# A nanobody against the strands and helix of a DUF211 protein

A histidine, whose ring can both stack against other side chains and share hydrogen bonds, marked the site on the target, a DUF211 domain-containing protein. It lay on a strand, near a leucine and a valine, and a glutamate-rich helix ran along another side of the site.

Target sequence: MARGIRLLVLDVLKPHQPMVTDLALGLSELEGVDGVNITLVEIDKETENVKITIMGDNLDYEEIVRTIEEFGGVVHSIDMVAAGKRIIEEEETPQDKLEEY

Starting nanobody sequence: EVQLQASGGGLVQAGGSLRLSCAASRSISSFLLMGWYRQAPGKQRELVASITLRGSTYYPDSVKGRFAISRDNAENTVYLQMNSLKPEDTAVYYCNTVTYDKETFWGQGTQVTVSS

Folding the sequences together gives this model.
Amino acid sequence: MARGIRLLVLDVLKPHQPMVTDLALGLSELEGVDGVNITLVEIDKETENVKITIMGDNLDYEEIVRTIEEFGGVVHSIDMVAAGKRIIEEEETPQDKLEEY
Amino acid sequence: EVQLQASGGGLVQAGGSLRLSCAASRSISSFLLMGWYRQAPGKQRELVASITLRGSTYYPDSVKGRFAISRDNAENTVYLQMNSLKPEDTAVYYCNTVTYDKETFWGQGTQVTVSS
């Protein structure tokens, strides 16, 4: 069986309810999911912005999005995705400094 | 800047229906999340419906099955259909939106009063 998507890092906006704990448990029950981390990034009066990290095998992005939306959230962006047999780590590039002509 | 105009409130007998409208000053296809909230005197403002850009909806248990949120992109309007209204639904209702820039805009409230 192909490894598929193994890591997703999502930027999500949601109302305060349902709580992030309910969302984390709901996502953790999905097929292929090994673990879920939800980190609060910013909180407003009625909404919150969270970073959701999901690790597993053959993750179903559309099912994950549907689950997030069932808990009142919306995916703003995909910040990271890793797929395949081996997770390739991001490396610092030699061009991180500004170059001058 | 986004301006939101909420309307459709009024007085209705218990068991009745109302439809609220929230007209936006620009295309609602640019809104990430849209919602309806209510606030009764002496109570905290609470979410009663939300709809995402993709059309997915959320309702708390207190209104699920009675309230329905929808959007009309051509009219730049979000609706809240309220059925089987109860005196407990009496409140000022507000619409809001969150844009892709994560900015939140609110409409003026519209009063809903449900008499027994």

Residues are numbered sequentially along each chain, without an antibody numbering scheme. All structures and effects on binding were computed rather than measured, and may be mistaken. Each trial made one mutation in the running best, initially the starting nanobody, which had no reliably modelled position on the target.

## The CDR3 and CDR2 loops

With K102N, in CDR3, the binder was predicted to bind the target less avidly. A long, positively charged side chain became a short, neutral amide. Neither version settled into a trustworthy pose, so no contact could explain the loss.

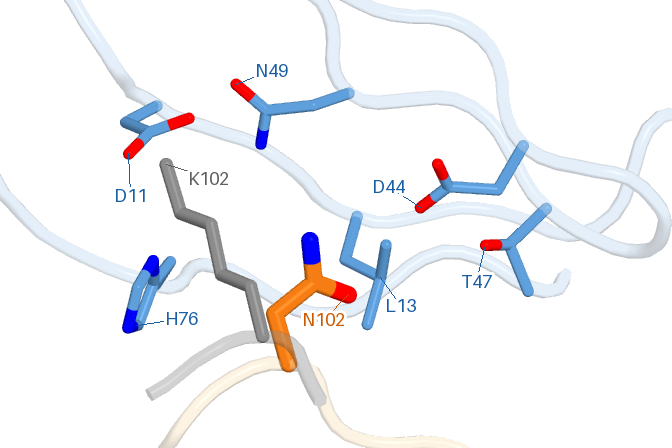
K102N near target Asp11, Leu13, Asn49 and His76, with the old side chain gray, the new one orange and target residues blue. The close-ups each come from a single predicted structure, whose polar contacts are dashed; the description keeps to bonds found in a majority of the models.

When K102F was compared with the running best, the predicted advantage went to the running best. Phenylalanine offered a purely nonpolar ring in place of the lysine, but the binder's placement remained uncertain.

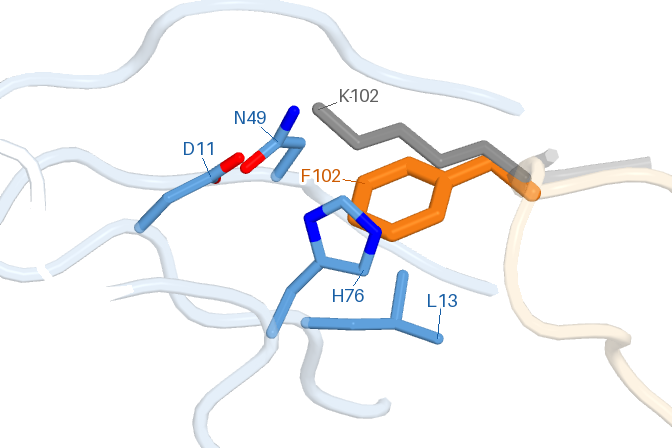
K102F with target Asp11, Leu13, Asn49 and His76.

When S56L was introduced into CDR2, the modelled complex was weaker. A small hydroxyl side chain gave way to a branched hydrocarbon, again without a dependable structure to show why it mattered.

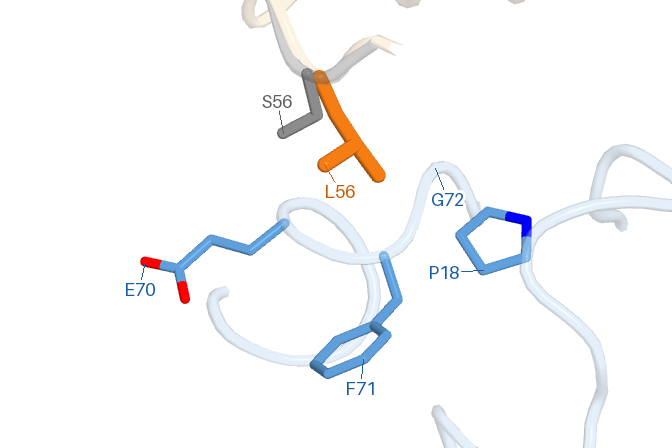
S56L with target Pro18, Glu70, Phe71 and Gly72, the old binder laid onto the new pose.

The CDR3 mutation Y100F had essentially no net effect on predicted binding. It kept the ring and removed the hydroxyl. With both poses unresolved, the tie said little about that hydroxyl, and the starting nanobody remained the running best.

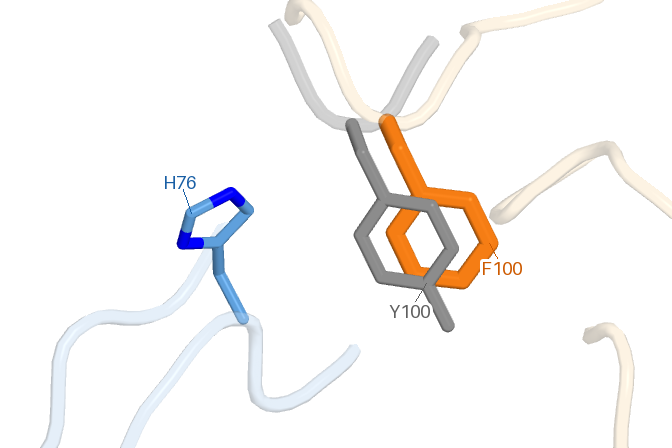
Y100F beside target His76.

With K102Y, the binder was expected to bind more avidly. A credible pose emerged, in which the new tyrosine hydrogen-bonded to target Asp11 and lay against Leu13, Asn49 and His76. Phenylalanine had supplied the ring alone, and asparagine polarity without a ring, so this patch of the strands probably needed both together. K102Y was carried forward.

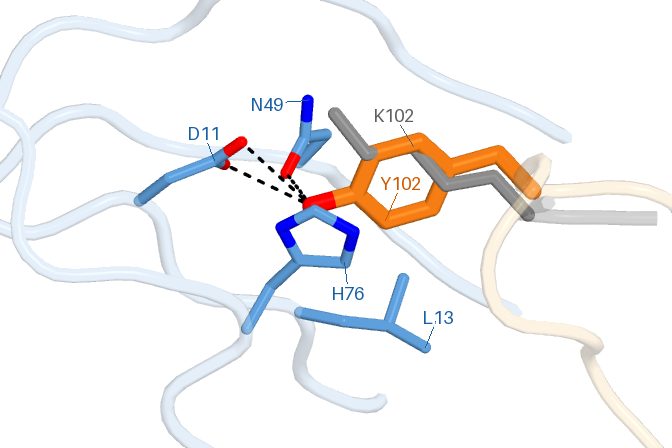
K102Y with target Asp11, Leu13, Asn49 and His76.

## The helix at Glu69 and the strand at Val74

Between S56F and the running best, predicted binding strongly favored the running best. Binder Ser56 had rested against Glu69 of the target helix and hydrogen-bonded to it. Phenylalanine could donate no such bond and needed much more room, and the variant had no reliable pose.

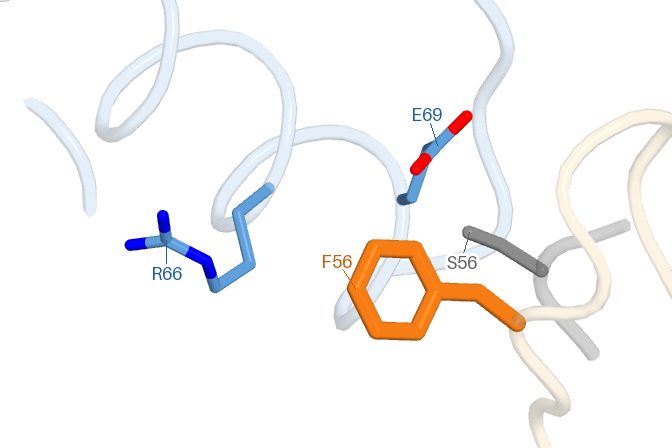
S56F near target Arg66 and Glu69.

When L32P was introduced into CDR1, the computed complex was much weaker. Binder Leu32 had nestled against target Leu13, Val74 and His76, whereas the proline variant could not be placed with confidence. Proline reaches less far and constrains the backbone, so it may have both vacated this largely nonpolar patch and distorted the loop.

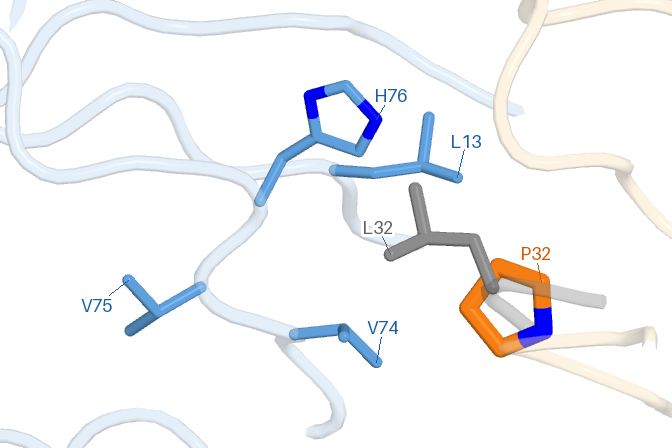
L32P with target Leu13, Val74, Val75 and His76.

The mutation S56H impaired predicted binding. Serine's hydrogen bond to target Glu69 gave way to an uncertain pose. Histidine can donate hydrogen bonds, and it cost less than phenylalanine had, but its ring was perhaps too bulky to take serine's place.

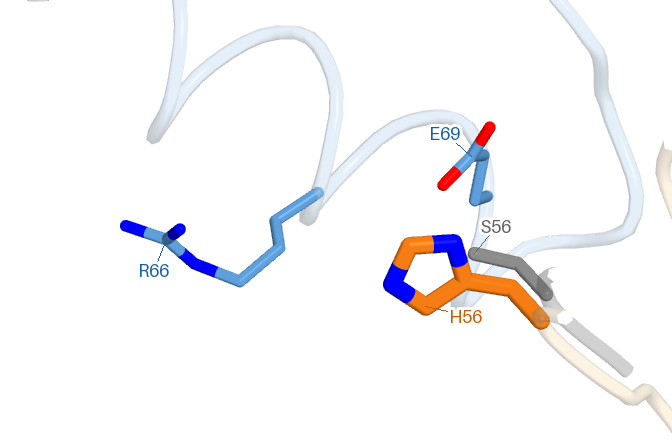
S56H near target Arg66 and Glu69.

With T52N, in CDR2, the binder was predicted to bind far more avidly. Threonine had only leaned on target Val74. Asparagine kept that contact and added a hydrogen bond to Glu69, presumably because its amide reached farther than threonine's hydroxyl. Elsewhere, binder Tyr100 gained a hydrogen bond to the backbone of target His76, so the benefit may have spread beyond the mutated residue. T52N joined K102Y in the running best.

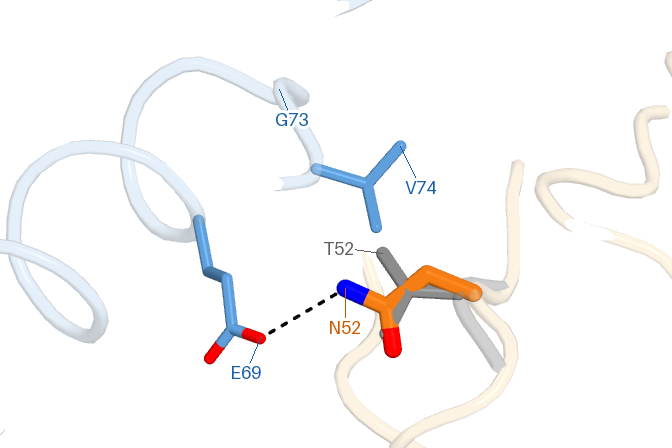
T52N with target Glu69, Gly73 and Val74.

Set against the running best, the CDR1 mutation L33V gave the variant the predicted advantage. Leucine had pressed against target Leu13 and Val74, which the shorter valine only grazed. The contacts did not explain the gain, although a smaller residue may have let its neighbors seat more comfortably. L33V was carried forward.

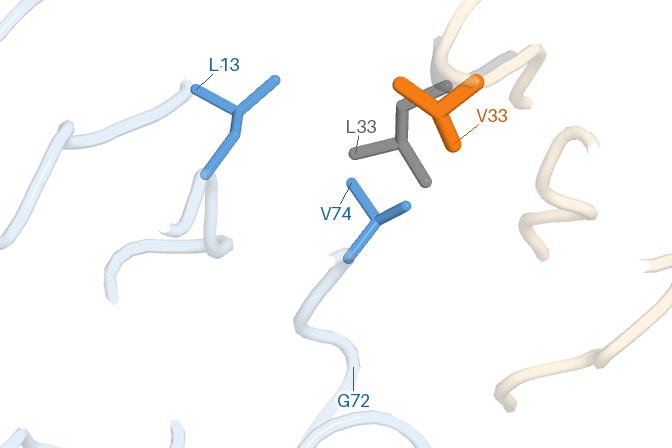
L33V with target Leu13, Gly72 and Val74.

## The end of the helix and the surface around Leu13

When Y58L was introduced into CDR2, the modelled complex was far weaker. The tyrosine had covered target Glu70, Phe71 and Gly72, where the helix runs into a loop, but leucine reached only Gly72. In the binder's framework, Leu47 lost touch with target Pro15, while Arg45 gained a salt bridge to target Glu46. That ion pair apparently could not make up for the broad contact of the ring.

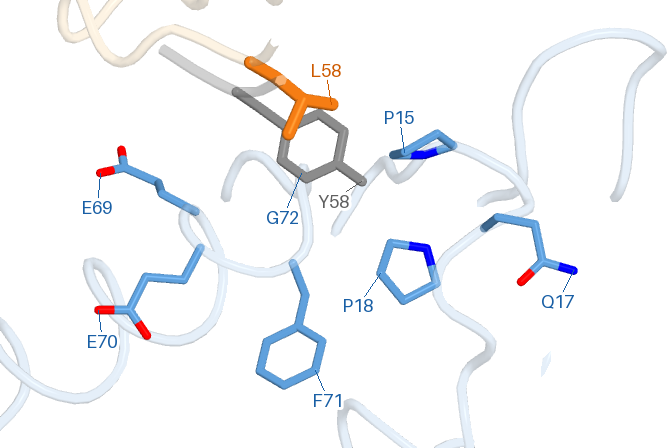
Y58L with target Pro15, Pro18, Glu70, Phe71 and Gly72.

The mutation S56D severely impaired predicted binding. Where serine had hydrogen-bonded to target Glu69, aspartate would have set one negative charge beside another, and no convincing pose remained. Since aspartate is fairly small, repulsion was a likelier cause than bulk.

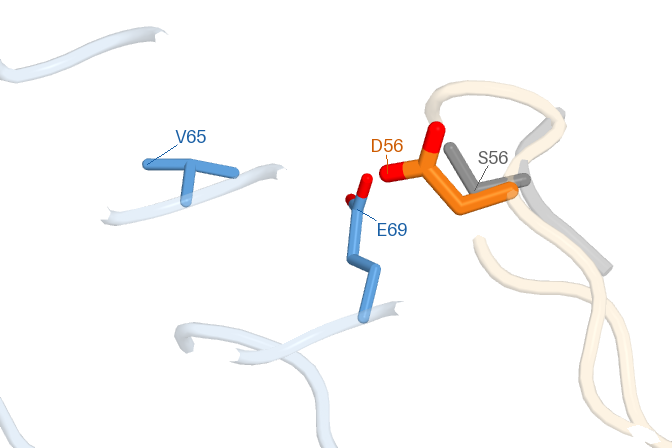
S56D with target Val65 and Glu69, the variant laid onto the earlier design's pose.

With Y58H, the binder was expected to bind much less avidly. Tyrosine's contacts with target Glu70, Phe71 and Gly72 gave way to an ill-defined complex. Aromatic character alone seemed insufficient, perhaps because histidine's smaller, more polar ring could not cover the same surface.

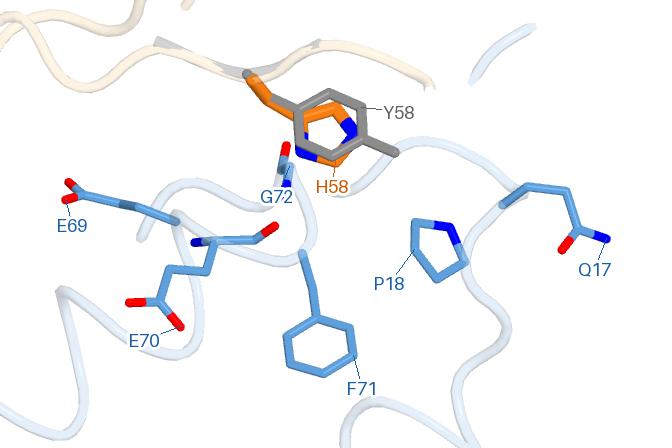
Y58H with target Glu70, Phe71 and Gly72, the variant laid onto the earlier design's pose.

For V98M, in CDR3, the predicted advantage lay heavily with the running best. Binder Val98 had sat against target Leu13, and with methionine the pose became unreliable. Both side chains are nonpolar, which suggested that the trouble lay in methionine's length or flexibility.

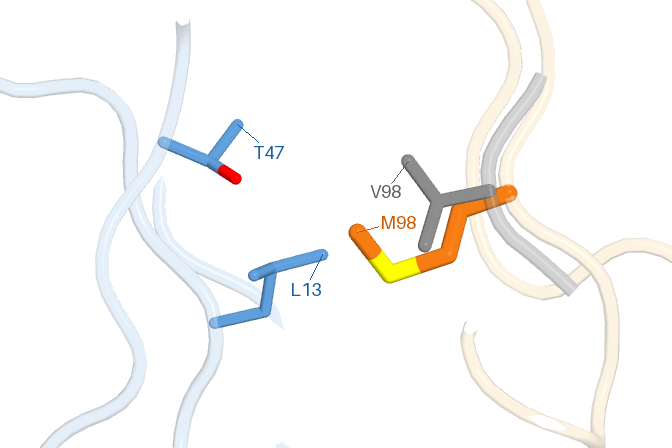
V98M with target Leu13 and Thr47, the variant laid onto the earlier design's pose.

When Y58W was introduced, the complex was predicted to be about as tight as before. Like tyrosine, tryptophan lay on target Phe71 and Gly72. It also reached Pro18, and it met Glu70 through a hydrogen bond to that residue's backbone. A large aromatic face thus seemed to be what mattered, with the new contacts bringing no clear gain. The running best kept Tyr58.

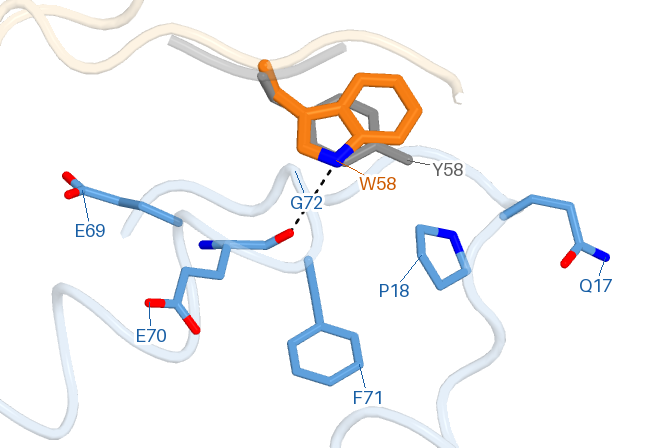
Y58W with target Pro18, Glu70, Phe71 and Gly72.

The mutation V98F brought a large impairment in computed binding. Valine's contact with target Leu13 was again exchanged for a doubtful pose. A rigid ring had now fared as poorly as a flexible chain, pointing to a shortage of space at this position.

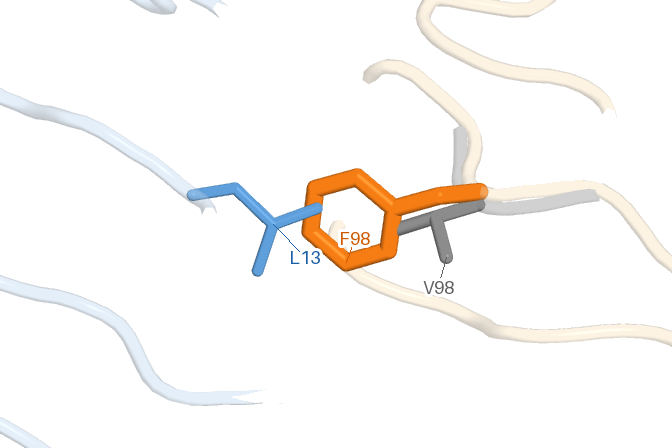
V98F beside target Leu13, the variant laid onto the earlier design's pose.

With N52A, the binder was predicted to bind far less avidly. Alanine still touched target Val74, and binder Val33 moved into closer contact with that residue, but the hydrogen bond to Glu69 was gone. Threonine had also touched Val74 without making this bond, which strengthened the inference that asparagine's value lay in reaching the glutamate.

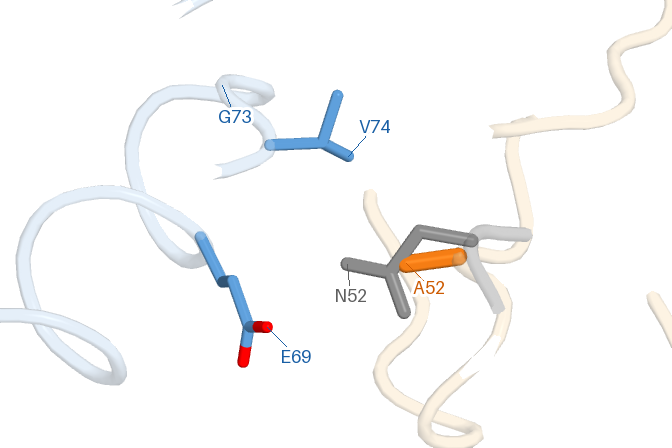
N52A with target Glu69, Gly73 and Val74.

## The interface as a whole

The best design overall carried L33V, T52N and K102Y. Its predicted binding was far better than that of the starting nanobody, although the modelled interface was only moderately certain.

Final nanobody sequence: EVQLQASGGGLVQAGGSLRLSCAASRSISSFLVMGWYRQAPGKQRELVASINLRGSTYYPDSVKGRFAISRDNAENTVYLQMNSLKPEDTAVYYCNTVTYDYETFWGQGTQVTVSS

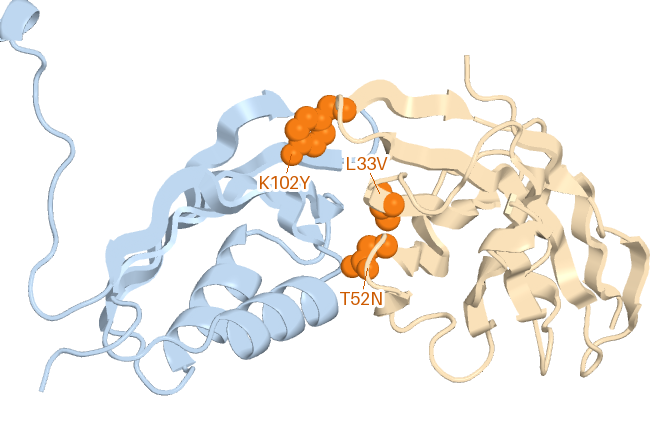
The final complex, with the target pale blue, the binder pale orange and the side chains that differ from the start shown as orange spheres.

On the target's strands, the predictions favored a ring with a polar tip at binder position 102. In the final model, Tyr102 lay against target Leu13 and His76 and hydrogen-bonded to Asp11 and Asn49. Around it, they favored closely fitted aliphatic side chains on the binder: leucine at 32, and compact valines at 33 and 98. Binder Tyr100 added contact with target His76, including a backbone hydrogen bond.

On the helix, the predictions favored small, neutral hydrogen-bond donors facing target Glu69, namely asparagine at binder position 52 and serine at 56. Binder Arg54 formed salt bridges to target Glu62 and Glu69, though no trial tested it. At the end of the helix, position 58 did best with a large aromatic side chain, either tyrosine or tryptophan. Also untested were the framework contacts, with binder Tyr37 and Trp106 against target Glu46 and binder Leu47 against target Pro15.

The predictions argued against bulk or negative charge at binder position 56, side chains larger than valine at 98, and proline at 32. They likewise disfavored shrinking the aromatic surface at 58 or giving up the hydrogen bonds that positions 52 and 102 made to the target's acidic residues.